# Designing a nanobody against an IF5A domain protein

The target is the translation elongation factor IF5A C-terminal domain-containing protein from Rachicladosporium.

Target sequence: MADEAQPVDRKRELQLSTLKDDGTLVLLNPDGSTYDDLKLPDNDTGKRIKKLYDLGHIFNVVVQTDDNGKDEVVDVVGTS

Starting nanobody, numbered sequentially along the chain: QVQLVESGGGLVQAGDSLRLSCAASGRTYSNYADGWFRQALGKEREFVAVINSGDGSTYYTDSVKGRFTISRDNAKNTVYLQMNSLKPEDTAVYYCARANYDLLVPSTEEILYNYWGQGTQVTVSS

The predicted pose of the binder on its target:
Amino acid sequence: MADEAQPVDRKRELQLSTLKDDGTLVLLNPDGSTYDDLKLPDNDTGKRIKKLYDLGHIFNVVVQTDDNGKDEVVDVVGTS
Amino acid sequence: QVQLVESGGGLVQAGDSLRLSCAASGRTYSNYADGWFRQALGKEREFVAVINSGDGSTYYTDSVKGRFTISRDNAKNTVYLQMNSLKPEDTAVYYCARANYDLLVPSTEEILYNYWGQGTQVTVSS
Repeated sequence: MADEAQPVDRKRELQLSTLKDDGTLVLLNPDGSTYDDLKLPDNDTGKRIKKLYDLGHIFNVVVQTDDNGKDEVVDVVGTS
Repeated sequence: QVQLVESGGGLVQAGDSLRLSCAASGRTYSNYADGWFRQALGKEREFVAVINSGDGSTYYTDSVKGRFTISRDNAKNTVYLQMNSLKPEDTAVYYCARANYDLLVPSTEEILYNYWGQGTQVTVSS
């Protein structure tokens, strides 16, 4: 389950650039490229993201890759 | 993952003082906020106080201003709530909470806090 040898590959923190009207999360990779494959989750984390975004906060979204290689949003954290 | 454990609750008389502690363990981000909420029997949980890690700014709900003080000991990763001039209406379960970011505006909404403690009971008798 947990990949004991790959802490960076399991979770990554990507800054939210834009939350689109259709719920798409436009995330920024460290190299400046965008990652927009994910939608706002329908759970407390998603409500938190929406609230923070509407309040004008700058924050990172924590993306976790599961055992099947599927990415999911799992948390919201500060940028610095 | 952050774990929060409150302590210091108890039974006191009106006019007494009490100090709550909330010890945090686990990952600590560069920017975070620690807050206290309370829930009286039959009521919704309400915001009490928050302290931001960056500039140390604080915010209090009106009913506790001048009586309660939130503070933080960074070396111990512990936030405190000093409660003076306690009243029967302060009777509640007190919860500490942590947001893994600074709160740019006075944010009293529970959804903004990522992690929560289990609560400690404060009872103020007349």

All structures and outcomes described here are computed predictions of the binding interface, not measurements.

## Round 1: arginine in place of Tyr29

With Arg29 in the binder's CDR1 loop, predicted affinity holds level, and the starting design remains the running best. Tyrosine rests against the target's Val77. Arginine does too, and adds a salt bridge to Glu13 and a hydrogen bond to the Gly78 backbone. Elsewhere, binder Leu104 stops packing on target His57, and binder Leu112 on target Leu55, which may cancel the gain.

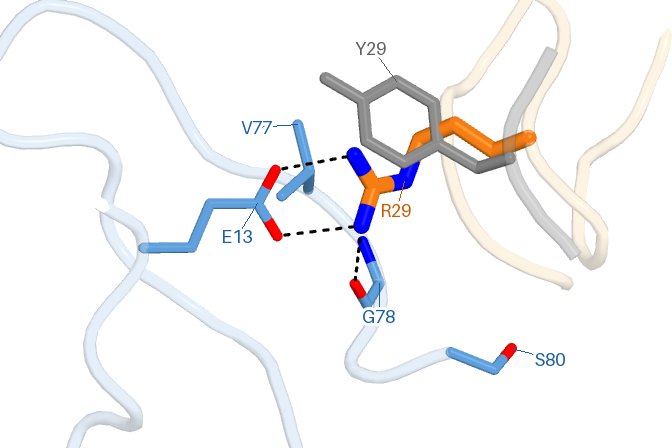
Arginine in place of Tyr29 near Glu13, Val77 and Gly78, with the old side chain gray, the new one orange and target residues blue. Throughout, dashed lines are the polar contacts of just the one model drawn; the text counts only contacts that most of the models share.

## Round 2: isoleucine in place of Val105

Ile105, in the binder's CDR3 loop, makes no appreciable difference to predicted binding and is not kept. Valine only grazes the target's Leu55, and the longer isoleucine finds no steady partner.

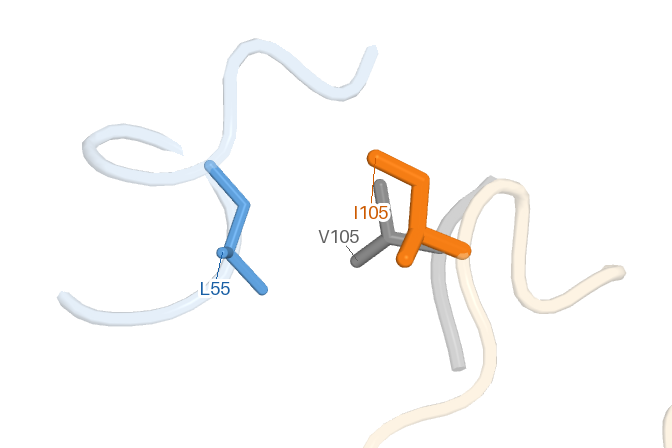
Isoleucine in place of Val105, near target Leu55.

## Round 3: aspartate in place of Glu109, phenylalanine in place of Leu112, methionine in place of Tyr115

These CDR3 substitutions leave the modelled interface about as good as before, and none is kept. Asp109 preserves the salt bridge to the target's Lys51 but not the packing against it. Phe112 covers target Lys51, Leu52 and Leu55 as leucine does, while Met115 gives up tyrosine's hydrogen bond to Asp75. Binder Tyr101 and Asn114 gain packing on target Arg48, so gains and losses may balance.

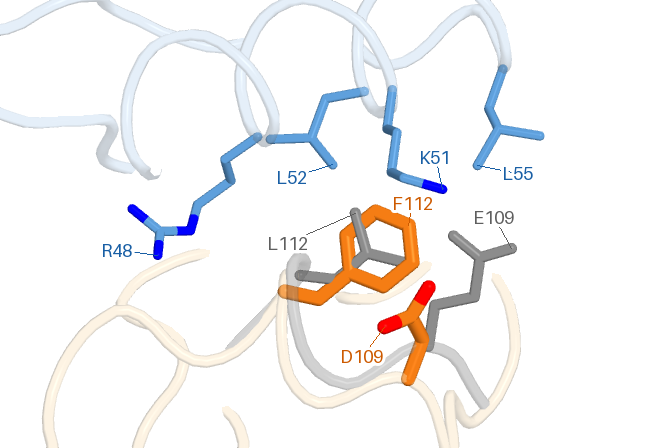
Phenylalanine in place of Leu112 and aspartate in place of Glu109, with target Arg48, Lys51, Leu52 and Leu55.

## Round 4: histidine in place of Leu112

The His112 variant is predicted to bind worse and is dropped. Leucine lies on a greasy stretch of target helix formed by Leu52, Leu55 and the hydrocarbon stem of Lys51. Histidine yields no reliable model of the complex, plausibly because its polar ring suits that surface poorly.

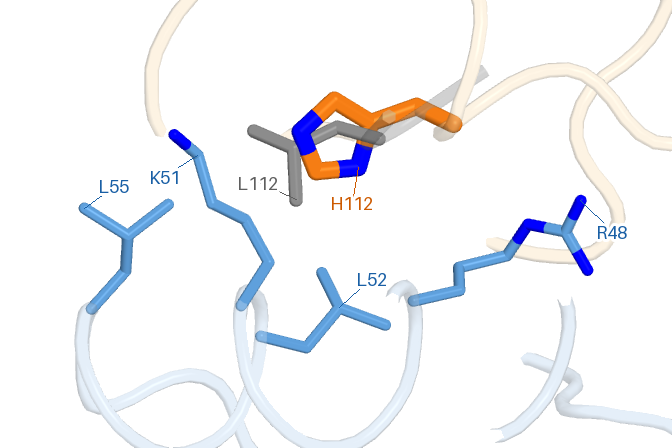
Histidine in place of Leu112, with target Lys51, Leu52 and Leu55.

## Round 5: histidine in place of Asn114

With His114 in CDR3, the modelled interface improves, giving a new running best. Asparagine hydrogen-bonds to the target's Asp75 and the Val76 backbone. Histidine keeps both bonds and also lays its ring against Arg48, linking a target strand to the helix. That link appears to outweigh some packing lost by binder Ile111 and Leu112.

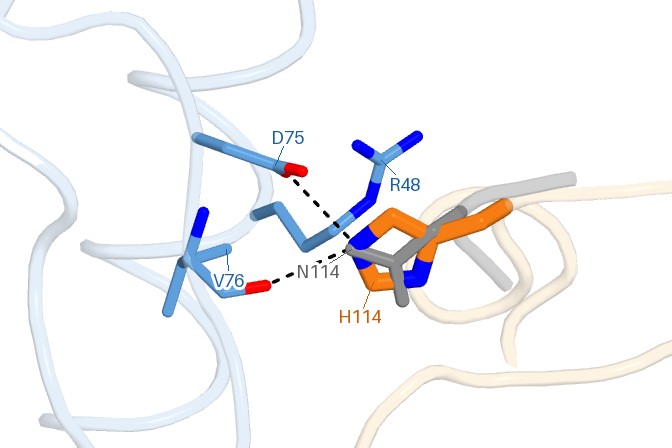
Histidine in place of Asn114, with target Arg48, Asp75 and Val76.

## Round 6: serine in place of Asn31, threonine in place of Ser107, histidine in place of Ile111

Predicted affinity falls sharply with this trio, which is discarded. In the running best, Asn31 of CDR1 bonds to the target's Thr79 backbone, Ser107 skims Leu55 and His57, and Ile111 packs against Asp44 and Lys47. The variant has no dependable bound structure. Losing the hydrophobic Ile111 is a plausible cause, but no substitution is isolated.

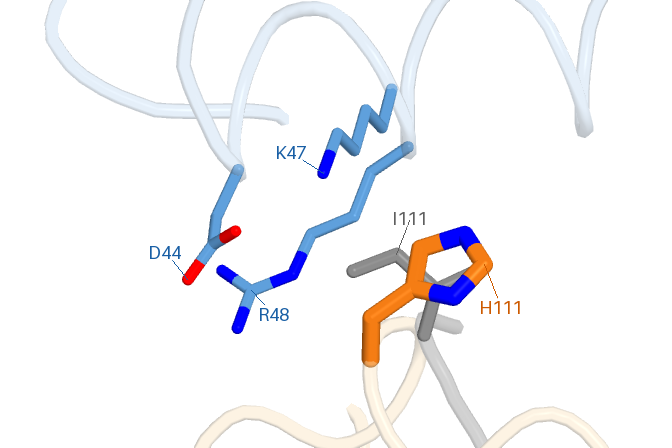
Histidine in place of Ile111, with target Asp44, Lys47 and Arg48.

## Round 7: arginine in place of Tyr29

Arg29, now alongside His114, is predicted to bind better and joins the running best. As in round 1, it retains tyrosine's packing on the target's Val77 while reaching Glu13 with its charge and hydrogen-bonding to the Gly78 backbone. This time nothing is lost elsewhere, which may explain why the same substitution now pays.

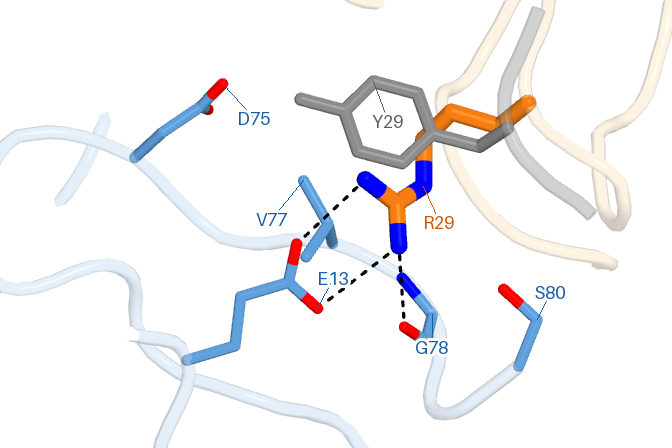
Arginine in place of Tyr29, with target Glu13, Val77 and Gly78.

## Round 8: serine in place of Gly54, aspartate in place of Glu109

Predicted affinity rises with Ser54 and Asp109, and both are carried forward. Position 54, in CDR2, makes no lasting target contact with either residue. Asp109, like the longer glutamate, packs against the target's Lys51 and pairs with its positive charge. The contacts do not explain the gain or assign it to either substitution.

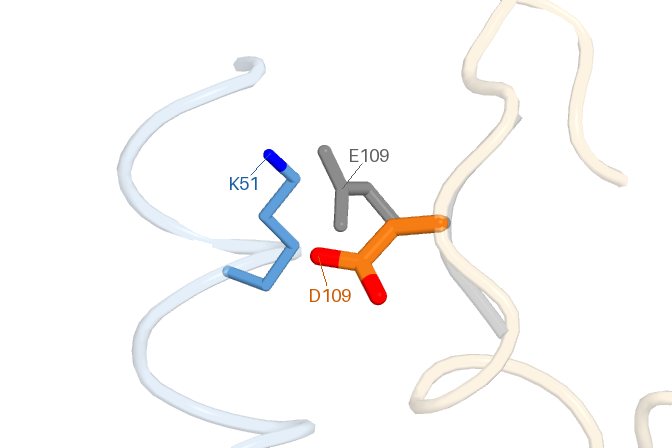
Aspartate in place of Glu109, beside target Lys51.

## Round 9: tyrosine in place of Leu103

Tyr103 in CDR3 makes the modelled interface deteriorate badly and is rejected. Leucine brushes the target's Leu52 and His57, whereas tyrosine brushes only His57. Binder Val105 also loses its packing on His57, suggesting that the larger ring disturbs this stretch of loop.

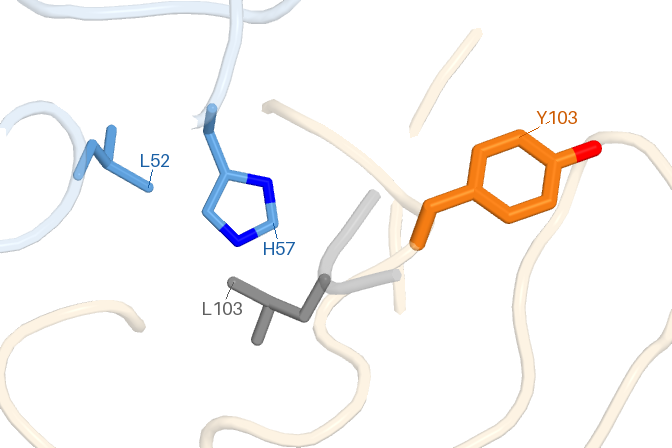
Tyrosine in place of Leu103, with target Leu52 and His57.

## Round 10: leucine in place of Arg29, lysine in place of Asn100, asparagine in place of His114

This combination is predicted to bind much worse, so the running best stands. Leu29 loses all of arginine's steady contacts, and Asn114 forms neither of histidine's hydrogen bonds, only grazing the target's Arg48. Lys100 keeps the backbone bond to target Gly78 and trades packing on Val77 for a salt bridge to Asp75. Binder Tyr113 also loses its backbone bond to Arg48. The new charge pair apparently cannot cover such losses.

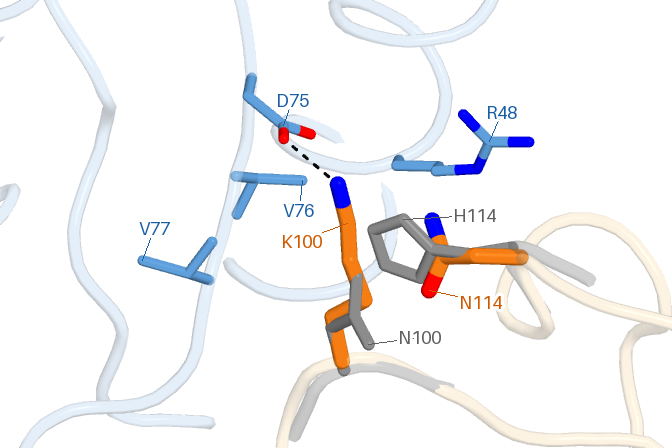
Lysine in place of Asn100 and asparagine in place of His114, with target Arg48, Asp75, Val76 and Val77.

## Round 11: tyrosine in place of Arg29, proline in place of Asp102, glutamine in place of His114

Together these bring a large fall in predicted affinity and are set aside. Tyr29 keeps only the packing on target Val77, while Gln114 reproduces histidine's contacts. Pro102, like aspartate, hardly meets target His57, but binder Leu104 takes over from Val105 against that residue, and Tyr113 loses its bond to Arg48. Both the missing arginine and a loop reshaped by proline could contribute.

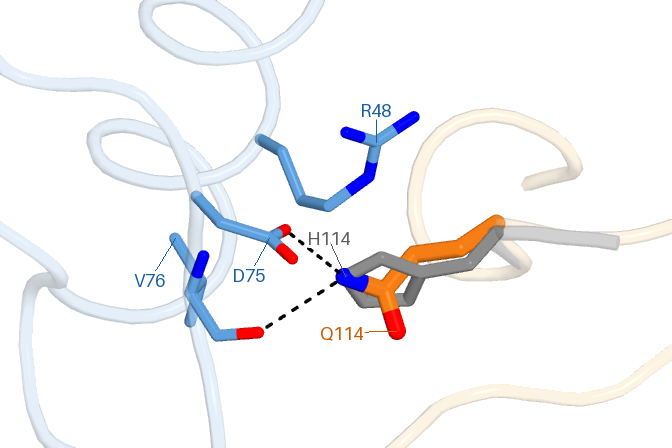
Glutamine in place of His114, with target Arg48, Asp75 and Val76.

## Round 12: isoleucine in place of Leu112

The modelled interface deteriorates with Ile112, so leucine stays. Both isomers pack against the target's Lys51 and Leu52. Binder Tyr101 and Ile111 gain packing, but hydrogen bonds from binder Asn31 to Thr79 and from Tyr113 to Arg48 disappear. Branching nearer the backbone may shift how the binder sits.

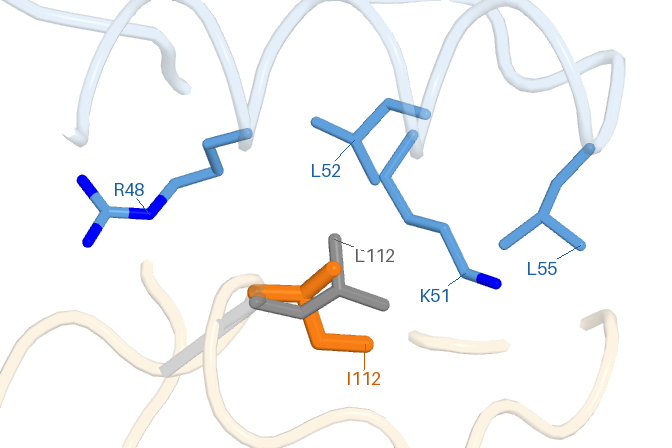
Isoleucine in place of Leu112, with target Arg48, Lys51, Leu52 and Leu55.

## Round 13: tyrosine in place of Asp102, tyrosine in place of His114

The double tyrosine variant is predicted to bind far worse and is abandoned. It gives no trustworthy model of the complex. Asp102 is peripheral, whereas His114 fits between the target's Arg48, Asp75 and Val76. Tyrosine may be too long for that site, though the substitutions cannot be judged separately.

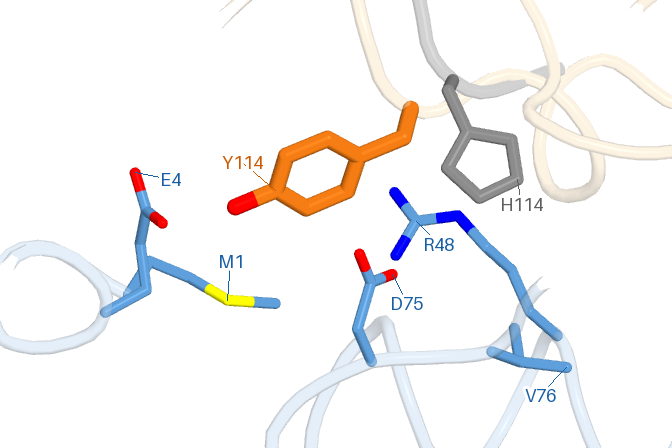
Tyrosine in place of His114, with target Arg48, Asp75 and Val76.

## Round 14: phenylalanine in place of Ile111

Predicted affinity falls steeply with Phe111, and isoleucine is retained. The ring preserves packing on the target's Asp44 and Lys47, adds Arg48 and Lys51, and leaves the backbone bond to Arg48 intact. These contacts do not account for the result; the ring may crowd the helix, since wider contact need not mean better fit.

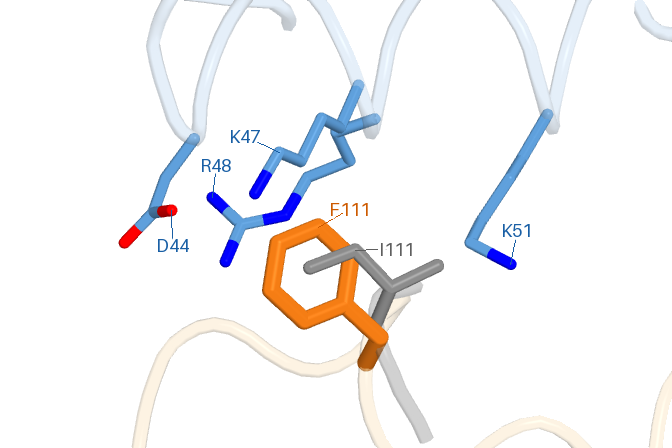
Phenylalanine in place of Ile111, with target Asp44, Lys47, Arg48 and Lys51.

## Round 15: isoleucine in place of Val105, aspartate in place of Ser107, glutamate in place of Thr108

With these CDR3 substitutions the modelled interface improves, and all enter the running best. Where serine only skims the target, Asp107 forms a salt bridge to Lys51 and packs against Leu55. Ile105 keeps valine's contact with target His57 but not Leu55, and position 108 still has no steady partner. Binder Tyr101 and Ile111 gain packing on the helix, while Asn31 loses its bond to Thr79. The added charge pair is a plausible contributor.

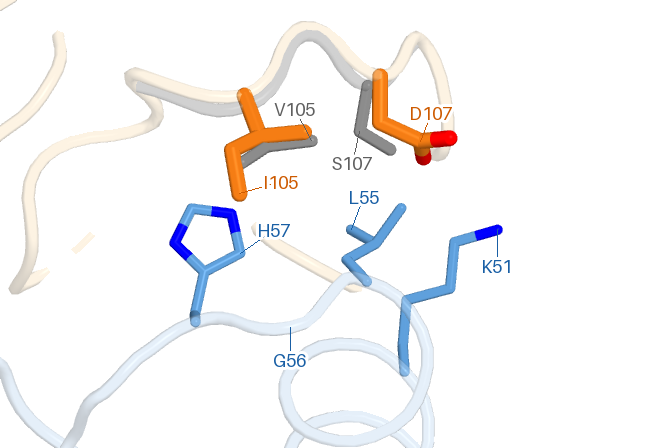
Isoleucine in place of Val105 and aspartate in place of Ser107, with target Lys51, Leu55 and His57.

## Round 16: leucine in place of Asp102

Leu102 leaves predicted affinity essentially unchanged and is not adopted. Both side chains make only glancing contact with the target's His57, although binder Leu112 regains packing on Leu55. Charge seems to matter little at this peripheral position.

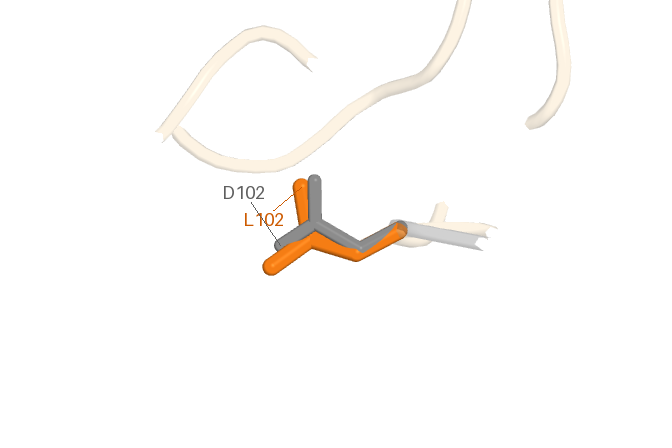
Leucine in place of Asp102, with no target residue close enough to draw.

## Round 17: lysine in place of Tyr101, leucine in place of Tyr113

This CDR3 pair is predicted to bind much worse and goes no further. No convincing bound arrangement emerges. In the running best, Tyr101 spans the target's Arg48, Leu52, Val76 and Val77, and Tyr113 bonds to Arg48 through its backbone. Putting a positive charge on that largely hydrophobic patch, beside an arginine, is probably costly, but Leu113 may share the blame.

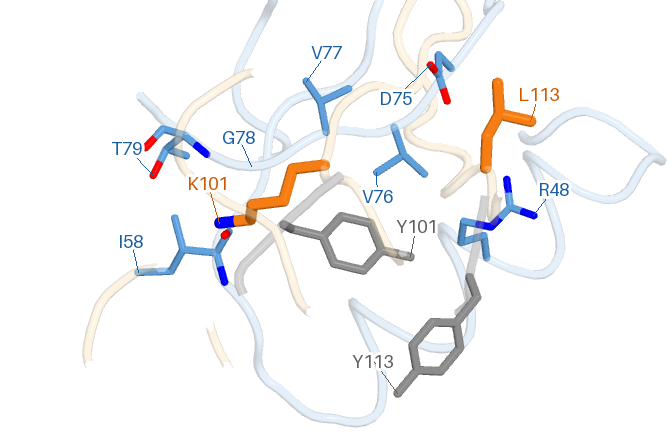
Lysine in place of Tyr101 and leucine in place of Tyr113, laid onto the earlier design's pose near target Arg48, Val76 and Val77.

## Round 18: glycine in place of Asp107

With Gly107, predicted affinity falls, so aspartate stays. Removing the side chain removes both the salt bridge to the target's Lys51 and the packing on Leu55. Glycine may also loosen the loop, but this lone substitution supports a real role for Asp107 in the model.

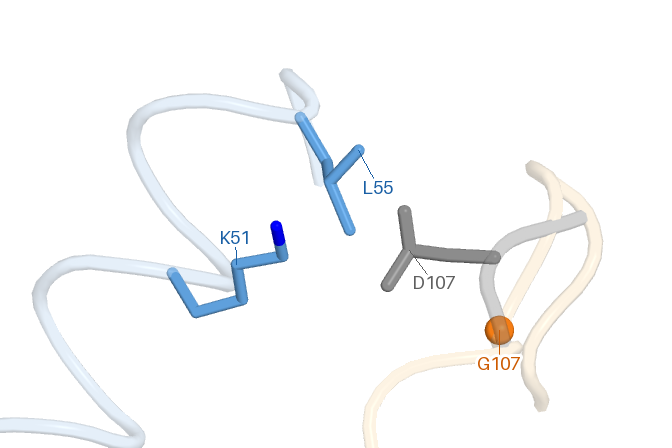
Glycine in place of Asp107, with target Lys51 and Leu55.

## Round 19: histidine in place of Ile105

The modelled interface deteriorates markedly with His105, which is not kept. Isoleucine packs against the target's His57, while histidine scarcely reaches it, and binder Ile111 loses its packing on Lys51. A compact nonpolar side chain seems to seat the loop better.

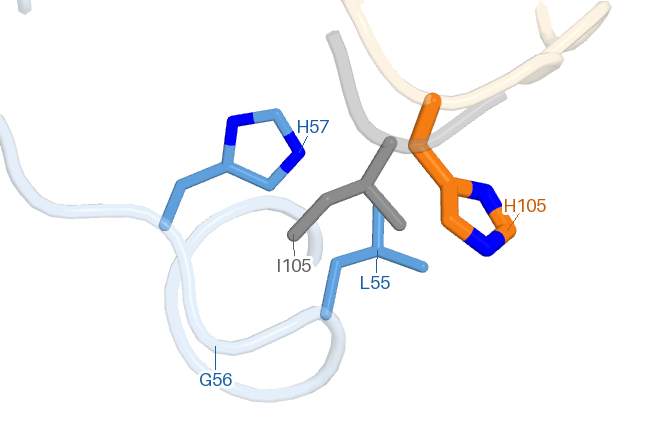
Histidine in place of Ile105, with target Leu55, Gly56 and His57.

## The resulting design

The overall best is the design from round 15, carrying Arg29, Ser54, Ile105, Asp107, Glu108, Asp109 and His114. It is predicted to bind far better than the starting nanobody, and its interface is modelled with confidence.

Final sequence: QVQLVESGGGLVQAGDSLRLSCAASGRTRSNYADGWFRQALGKEREFVAVINSSDGSTYYTDSVKGRFTISRDNAKNTVYLQMNSLKPEDTAVYYCARANYDLLIPDEDEILYHYWGQGTQVTVSS

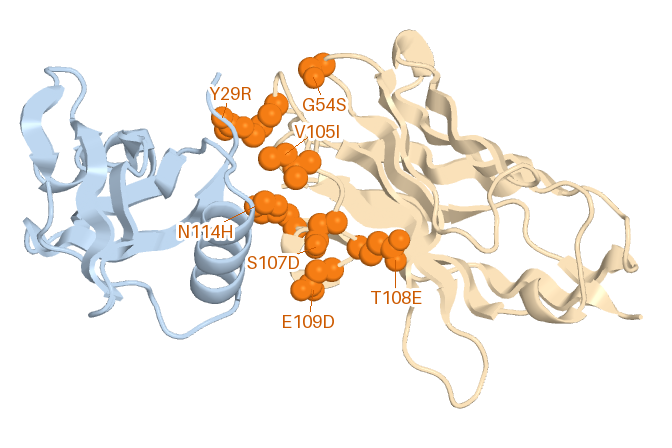
The whole final complex, with the target pale blue, the binder pale orange and side chains that differ from the start as orange spheres.

## What the target wants from a binder

The predictions favor a CDR3 that spans the target's helix from Asp44 to Leu55 and its strand from Asp75 to Val77. Binder Tyr101 provides a broad ring between them, and His114 combines packing on Arg48 with hydrogen bonds to Asp75 and Val76. Aliphatic side chains suit the rest: Ile111 and Leu112 on the helix, and Ile105 against His57.

The predictions also favor complementary charges, with binder Asp107 and Asp109 at target Lys51, and Arg29 reaching Glu13 across Val77. Backbone hydrogen bonds complete the fit, from binder Asn100 to Gly78 and from Ile111 and Tyr113 to Arg48.

They argue against histidine at binder position 105 or 112, isoleucine at 112, tyrosine at 103, phenylalanine at 111 and glycine at 107. Lysine at 101 and tyrosine at 114 are suspect, though each was tried only with another substitution. Across the modelled interface, shape and charge matching appear to count for more than added bulk.